The target was a protein-glutamate methylesterase from Gammaproteobacteria, a type of enzyme that removes methyl groups from modified glutamate side chains. The site in question consisted largely of loops, with neighboring stretches of helix and a little strand.

Target sequence: MRRAVKAVVMGASWGGLNAFSTILAGLPARFPAAVLLVQHQHASADNRLAWLLSRYSTLPVRAPEDKEEILPGHVYVAPPGYHMLVNEDDTVALSTYRPVHFSRPSIDELFFSAGHAYGAALVGVLLTGANDDGSDGLDYIRRRGGHTLVQSPQSSEAPVMPEAAIIKGAAREVLDLERIGPYLADYLVGL

The starting design was a 64-residue minibinder with four strands and a helix, and it had no reliable placement on the target.

Starting sequence: MDKPIEIKIDDAKIRVYAPDNGYFVDINDGKYVWLFTFDKDSFEDMSEVIKKAIKKYKKYKEEQ

Computed backbone of the complex, before any changes:
């Protein structure tokens, strides 16, 4: 079944590099939605994750600038040291709102802002990770009418993040890692 | 993605990925995931990359 989806948002921590690269490799070149993702990383990390992931993606992958337009068929990677938020006008906001610096982007911040902006036109994907960031945001996406996927704990290098979302009832679908890319392709494009 | 080299230092897990044009290192200390990247031309082998990544990690952890 194809759906009118504006964006896919994804989050991961431990094991996320493999998870993102696997999913991006499975997306078709004419993907109709924007993709935005958060990999937990310390604020002092090099801003080269987009470059790394571009090796595995048929879609252009960028670390966006503040106020950059969110375009279908593009992948936006949160830079270290900033929250990456979705504005209602289809632009990115990069923020350090909290005066006390956390050492990573937050998955919940991306998911809350995207859920607010896109409602039922959003797919949320929560992946492997060692803490529970993202589970509240994924549940919010579900309550806004969005579709929600969680990587199976069995296929996760670190199952705490997917387990937290499953226990909370935030997951509409639970999928092994290798199934998520094809699922998104079918859900949005009908492949 | 190619299979990383994995090692354990104290309570942290370190993985090193060596794509054609550089090294990527993630360090999981149970609280944070620390991602470091190194250009291919900066280092000649993986042992030097690991030492540099551990040094960066310890420096930043001390600054908290």
């Amino acid at each position: 079944m194809r759906r009118a989806v504006k964006a896919v948002v994804m989050g991961a921590s431990w094991g996320g590099l493999n998870a993102f690269s696997t999913i991006l490799a499975g997306l078709p070149a004419r993907f109709p939605a924007a993709v935005l993702l958060v990999q937990h990383q310390h604020a002092s990390a090099d801003n080269r994750l987009a470059w790394l992931l571009s090796r595995y993606s048929t879609l252009p992958v960028r670390a966006p600038e503040d106020k950059e337009e969110i375009l279908p068929g593009h992948v936006y990677v949160a830079p270290p040291g900033y929250h990456m938020l979705v504005n209602e006008d289809d632009t990115v906001a990069l923020s350090t709102y909290r005066p006390v610096h956390f050492s990573r982007p937050s998955i919940d911040e991306l998911f809350f802002s995207a859920g607010h902006a896109y409602g039922a036109a959003l797919v949320g994907v929560l992946l492997t990770g060692a803490n529970d960031d993202g589970s509240d945001g994924l549940d919010y996406i579900r309550r806004r009418g969005g579709h929600t996927l969680v990587q199976s704990p069995q296929s996760s290098e670190a199952p705490v993040m997917p387990e937290a979302a499953i226990i909370k009832g935030a997951a509409r679908e639970v999928l092994d890692l290798e199934r998520i890319g094809p699922y998104l392709a079918d859900y949005l494009v009908g492949l | 993605m190619d299979k990383p080299i994995e090692i354990k230092i104290d309570d942290a897990k370190i993985r090193v990925y060596a794509p054609d044009n550089g090294y990527f290192v993630d360090i999981n200390d149970g609280k944070y995931v620390w991602l470091f990247t190194f250009d291919k031309d900066s280092f000649e082998d993986m042992s030097e990359v690991i030492k540099k990544a551990i040094k960066k990690y310890k420096k930043y952890k001390e600054e908290q």

All structures and outcomes here were computed, and none was tested in the lab. Each variant was made by mutating the baseline, meaning the best binder up to that point.

## Variant 1: Leu35 and Tyr60

Given histidine in place of Leu35 and serine in place of Tyr60, the variant was expected to fall short of the baseline in binding. The mutations made the fourth strand and the helix more polar. Neither design could be placed with confidence, so contacts offered no explanation.

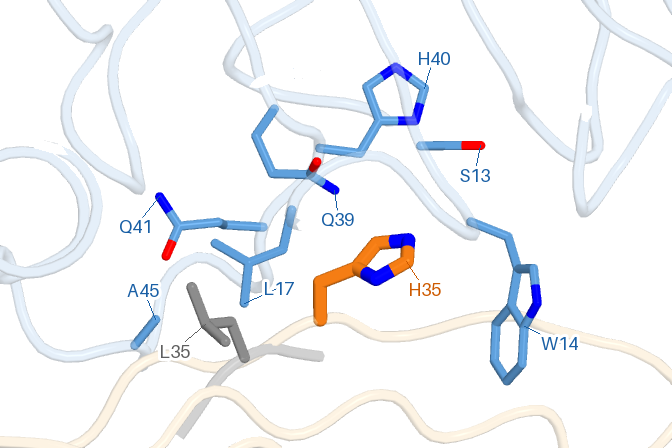
Histidine (orange) in place of Leu35 (gray), with target residues including Leu17, Gln39 and His40 in blue. Throughout, dashed lines are the polar contacts of just the one model drawn; some don't hold up in repeat predictions, and the text doesn't count them.

## Variant 2: Pro19 and Thr37

Judged against the baseline, the variant with glutamate in place of Pro19 and tryptophan in place of Thr37 had a looser predicted hold. A charge in a loop and extra bulk on the fourth strand left the binder's position uncertain, and the starting design stayed.

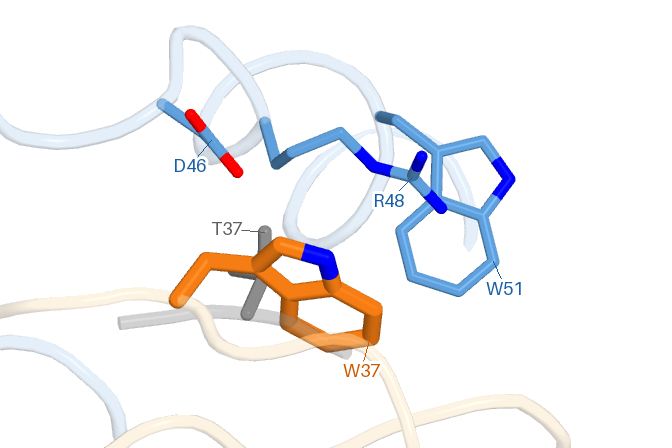
Tryptophan in place of Thr37, with the target's Asp46, Arg48 and Trp51.

## Variant 3: Val33

When alanine was introduced in place of Val33, predicted binding improved. The binder now took up a well-defined position, with Ala33, on the fourth strand, resting against the target's Trp14. Valine's branched side chain may have been too bulky to let the sheet approach that large ring. Ala33 was carried forward.

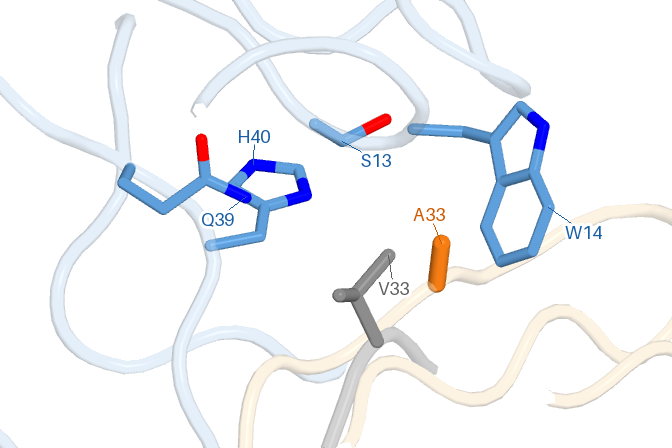
Alanine in place of Val33, with the target's Ser13, Trp14, Gln39 and His40.

## Variant 4: Arg15 and Asp26

With tyrosine in place of Arg15 and arginine in place of Asp26, the variant was expected to fall far short of the baseline. Both original residues, on the second and third strands, had lain against the target's Trp14, and Arg15 had formed a salt bridge with the target's Glu157. The variant lost its defined position, perhaps because tyrosine could not replace that charge pairing or because arginine crowded position 26.

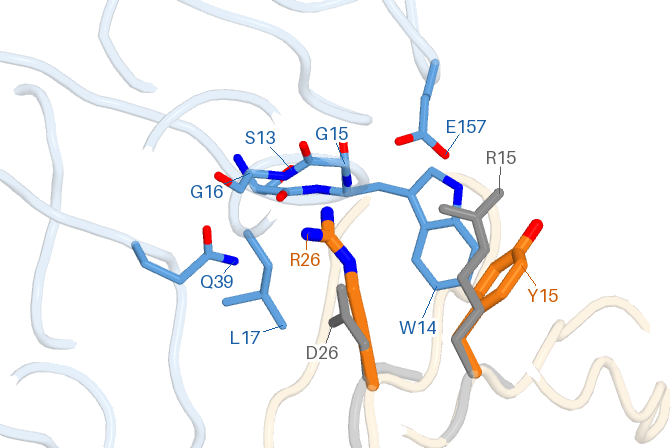
Arginine in place of Asp26 and tyrosine in place of Arg15, overlaid on the baseline's pose, with the target's Trp14 and Glu157.

## Variant 5: Phe24, Gly30 and Lys56

The modelled hold was looser with tryptophan in place of Phe24, lysine in place of Gly30 and leucine in place of Lys56. Phe24, on the third strand, had nestled among the target's Arg48, Trp51 and Leu52. Loop residue Gly30 had grazed the target's Ala130, and helix residue Lys56 had hydrogen-bonded to the target's Ser44. No dependable placement remained, possibly owing to the larger ring or to leucine's inability to make that bond.

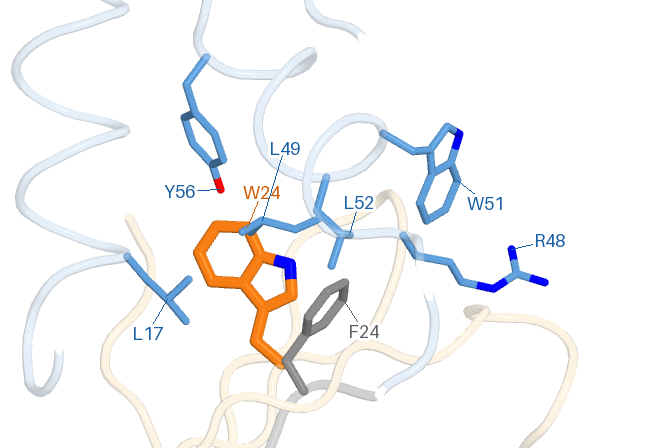
Tryptophan in place of Phe24, with the target's Arg48, Trp51 and Leu52.

## Variant 6: Leu35

When lysine went in place of Leu35, predicted binding declined sharply. Leucine had sat among the target's Leu17, Gln39, Gln41 and Leu49, while its backbone hydrogen-bonded to the target's backbone at His40 and His42. This mutation alone left the binder without a clear position, probably because burying a charge in a partly hydrophobic pocket is costly.

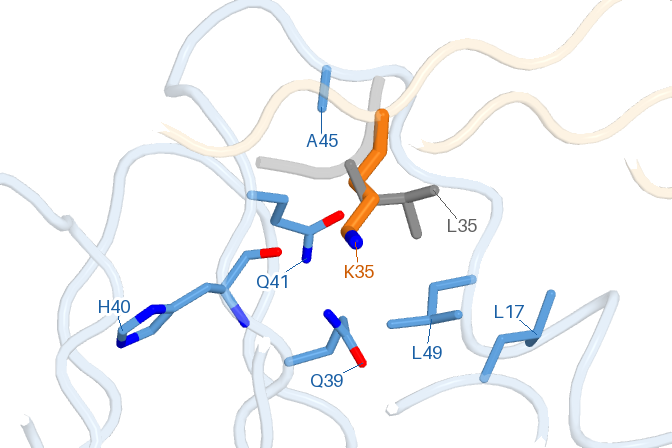
Lysine in place of Leu35, with the target's Leu17, Gln39, Gln41 and Leu49.

## Variant 7: Phe24 and Thr37

Given glutamine in place of Phe24 and lysine in place of Thr37, the variant was expected to bind far less well than the baseline. Thr37 had hydrogen-bonded to the target's backbone at Asp46 and Asn47 and leaned on its Arg48. The placement became uncertain. Lysine may have been repelled by that arginine, and glutamine lacked Phe24's broad hydrophobic face.

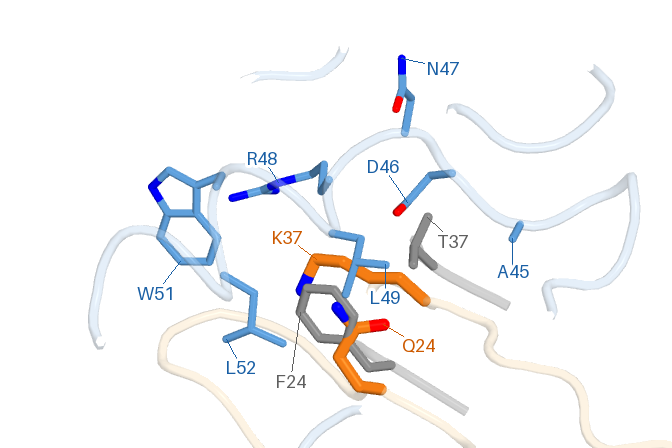
Lysine in place of Thr37 and glutamine in place of Phe24, with the target's Asp46, Arg48 and Trp51.

## Variant 8: Asp20, Leu35 and Phe38

Against the baseline, methionine in place of Asp20, phenylalanine in place of Leu35 and leucine in place of Phe38 gave a looser computed hold. Asp20 had reached from a loop to form a salt bridge with the target's Arg55, whereas Phe38 had only brushed the target's Asp46. Removing that charge or overfilling Leu35's pocket could explain why no reliable complex emerged.

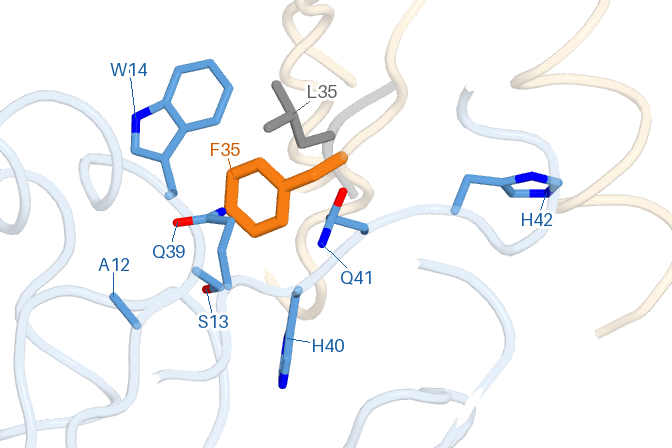
Phenylalanine in place of Leu35, overlaid on the baseline's pose, with the target's Gln39, His40 and Gln41.

## Variant 9: Leu35 and Gln64

With phenylalanine in place of Leu35 and proline in place of Gln64, predicted binding declined. Gln64, at the binder's tail, had touched the target's Phe102, and the variant could not be placed securely. A second setback involving Phe35 suggested that the ring fitted poorly, although it was never tested alone.

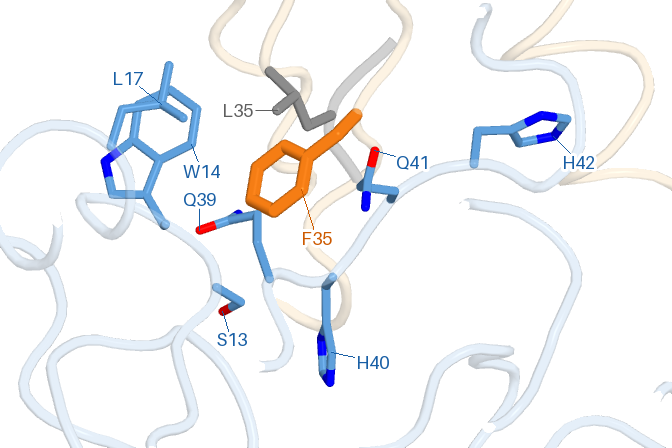
Phenylalanine in place of Leu35, overlaid on the baseline's pose, with the target's Leu17, Gln39 and His42.

## Variant 10: Asp26

Given glutamate in place of Asp26, the variant was expected to roughly equal the baseline in binding. The longer side chain stayed against the target's Trp14 and also reached its Leu17, but the binder's Tyr32 lost contact with the target's Asn131. Gain and loss may have cancelled, and the baseline kept Asp26.

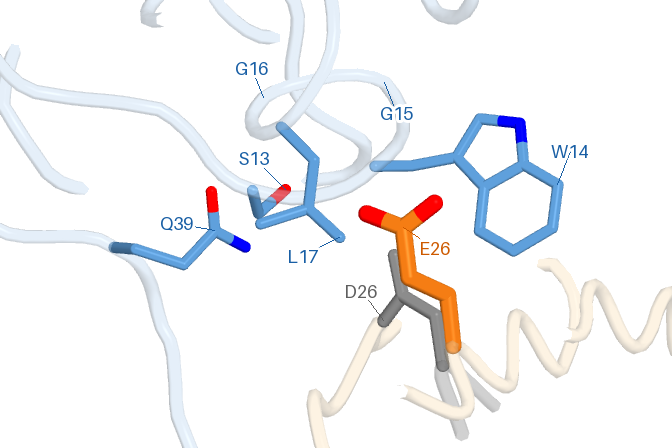
Glutamate in place of Asp26, with the target's Trp14, Gly15, Gly16 and Leu17.

## Variant 11: Phe24 and Trp34

The predicted hold was looser than the baseline's with valine in place of Phe24 and histidine in place of Trp34. Trp34, on the fourth strand, had rested on the target's Gln41 and His42. Both side chains shrank and the binder's position became unclear. Valine may have been too short to cover the patch that Phe24 had occupied.

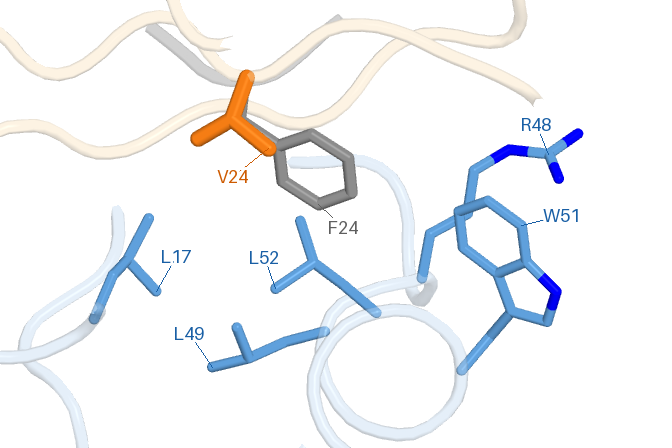
Valine in place of Phe24, with the target's Arg48, Trp51 and Leu52.

## Variant 12: Phe24 and Phe36

When leucine was put in place of Phe24 and isoleucine in place of Phe36, modelled binding declined. Phe36, on the fourth strand, had lain against the target's His42. Both replacements were hydrophobic, yet no trustworthy placement survived, hinting that ring shape or size mattered at one or both positions.

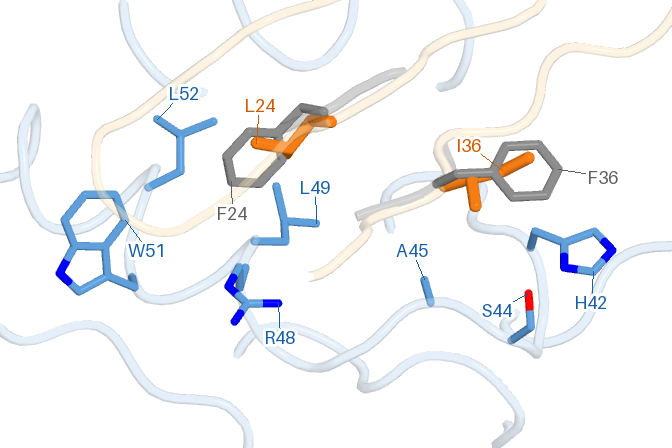
Leucine in place of Phe24 and isoleucine in place of Phe36, with the target's His42, Trp51 and Leu52.

## Variant 13: Asn28 and Phe38

Given arginine in place of Asn28 and tyrosine in place of Phe38, the variant was expected to surpass the baseline in binding. On the third strand, Arg28 preserved the contact with the target's Trp14 and extended to its Ala130. Tyr38 only skimmed the target's Asp46 and Arg48, and the binder's Tyr32 parted from the target's Asn131. Arginine's reach was a plausible contributor, though its effect was not isolated. Both mutations were kept.

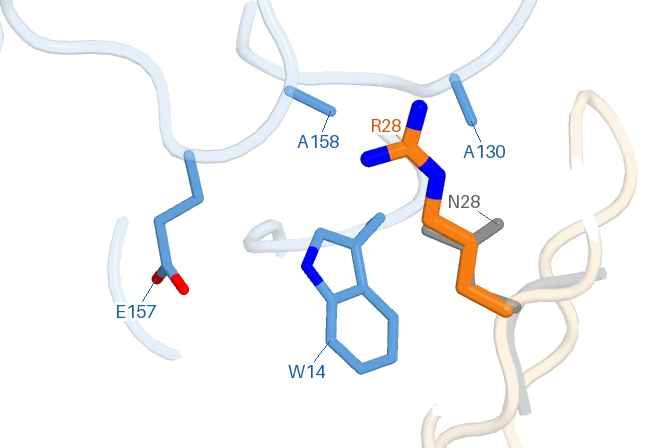
Arginine in place of Asn28, with the target's Trp14, Ala130 and Glu157.

## Variant 14: Arg15 and Ile27

Judged against the new baseline, lysine in place of Arg15 and threonine in place of Ile27 gave a firmer predicted hold. Like arginine, Lys15 met the target's Trp14 and paired with its Glu157. Position 27, on the third strand, remained at the fringe of that tryptophan, and the binder's Thr37 lost its hydrogen bond to the target's Asn47. The contacts did not explain the gain, but both mutations joined the baseline.

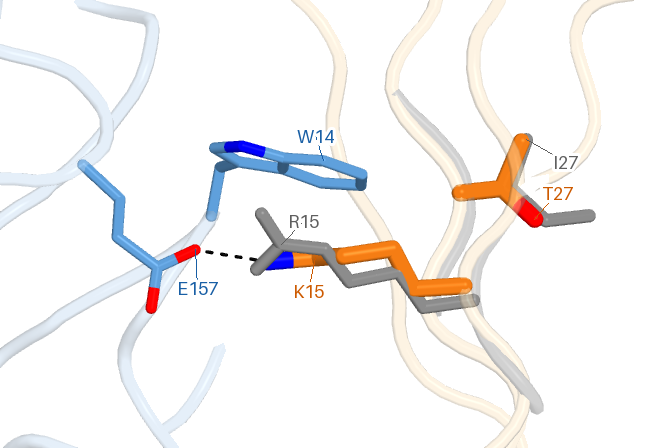
Lysine in place of Arg15 and threonine in place of Ile27, with the target's Trp14 and Glu157.

## Variant 15: Phe24 and Phe36

When arginine was introduced in place of Phe24 and glutamine in place of Phe36, predicted binding fell steeply. In this baseline, Phe24 had contacted the target's Leu52, and Phe36 its His42 and Ala45. The variant had no settled position, probably because flexible polar side chains were poor substitutes for rings on these surfaces.

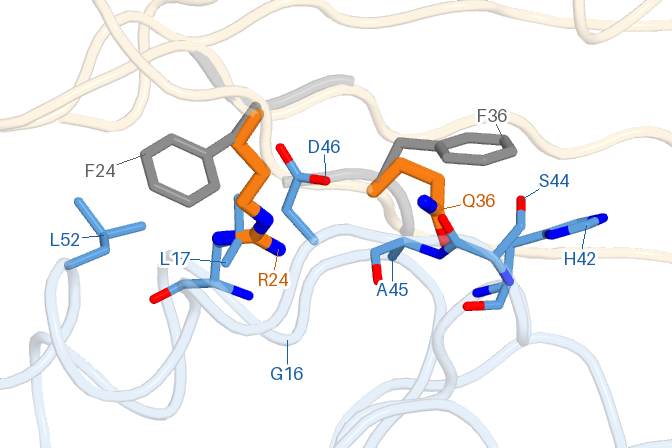
Arginine in place of Phe24 and glutamine in place of Phe36, overlaid on the baseline's pose, with the target's His42, Ala45 and Leu52.

## Variant 16: Lys15 and Leu35

With arginine in place of Lys15 and valine in place of Leu35, the variant was expected to bind far more weakly than the baseline. Arg15 made the same contacts as lysine. Val35 kept the backbone hydrogen bonds and still touched the target's Gln39, but no longer reached its Leu17, Gln41 or Leu49. The binder's Trp34 picked up the contact with the target's Gln41. Since Arg15 had served in earlier baselines, an underfilled pocket seemed the likelier cause.

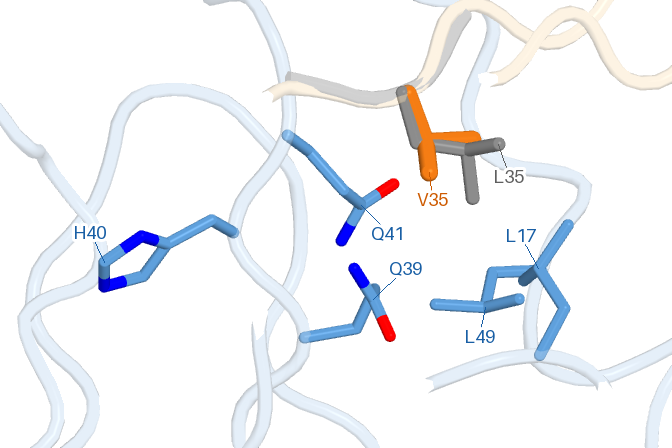
Valine in place of Leu35, with the target's Leu17, Gln39, Gln41 and Leu49.

## Variant 17: Lys13, Asp26 and Trp34

Judged against the baseline, arginine in place of Lys13, glutamate in place of Asp26 and leucine in place of Trp34 gave a far firmer predicted hold. Arg13, on the second strand, stayed against the target's Trp14. So did Glu26, which also touched the target's Leu17 and hydrogen-bonded to the backbone of its Gly15, Gly16 and Leu17. These residues lay at the start of a helix, where exposed backbone NH groups suit a carboxylate, which may have outweighed repulsion from the target's nearby Glu157.

Leu34 met the target's His40, Gln41 and His42, where Trp34 had met only His42. The binder's Lys56 and Tyr60 also reached that histidine, and Thr37 regained its bond to the target's Asn47. Glu26 alone had made little difference in variant 10, so its new bonds apparently depended on other mutations. All three were kept.

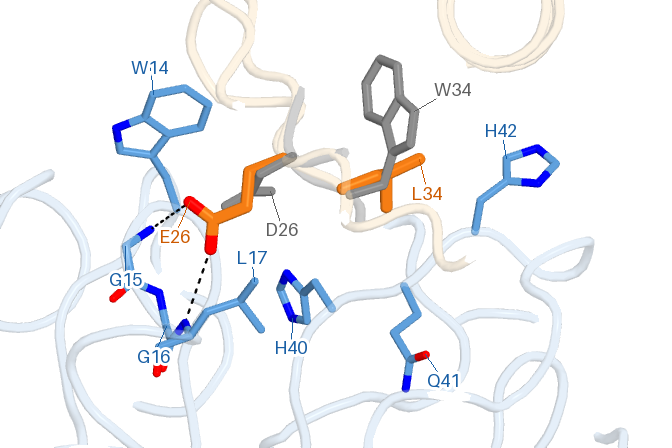
Glutamate in place of Asp26 and leucine in place of Trp34, with the target's Trp14 to Leu17 and His40 to His42.

## The final design

Variant 17 was the best overall, with a confidently modelled interface and far better predicted binding than the start. It carried the new residues Arg13, Lys15, Glu26, Thr27, Arg28, Ala33, Leu34 and Tyr38.

Final sequence: MDKPIEIKIDDARIKVYAPDNGYFVETRDGKYALLFTYDKDSFEDMSEVIKKAIKKYKKYKEEQ

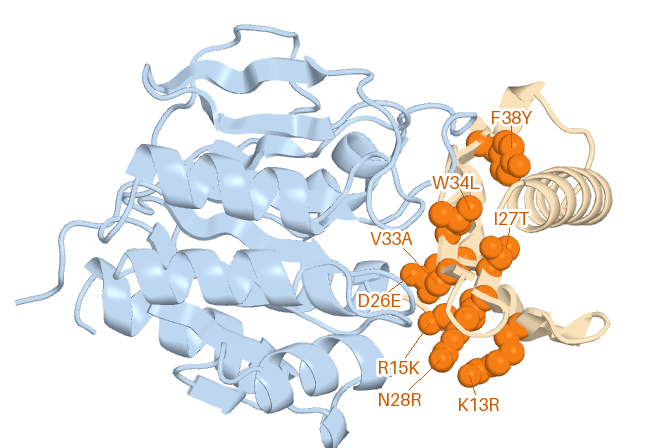
The final complex, with the target in pale blue, the binder in pale orange and side chains that differ from the start as orange spheres.

## What this target wants

The predictions favored a binder whose fourth strand hydrogen-bonded to the target's backbone at His40, His42 and Asp46. On that strand, they preferred a small residue at 33, leucine filling the pocket at 35 and a hydrogen-bonding threonine at 37. Phenylalanine was favored at 24, against the target's Arg48, Trp51 and Leu52, and at 36, where it joined Leu34 against the target's His42.

Around the target's Trp14, the favored design placed long side chains at binder positions 13, 15, 26 and 28. These included a positive charge at 15 for the target's Glu157 and a carboxylate at 26 for the start of the target's helix.

The predictions argued most directly against valine at 33 and lysine at 35, where single mutations isolated the effect. With less certainty, since the mutations came in combination, they also disfavored a shorter or aromatic residue at 35, replacing either phenylalanine at 24 or 36, a large side chain at 37, and removing the charge at 15 while reversing it at 26.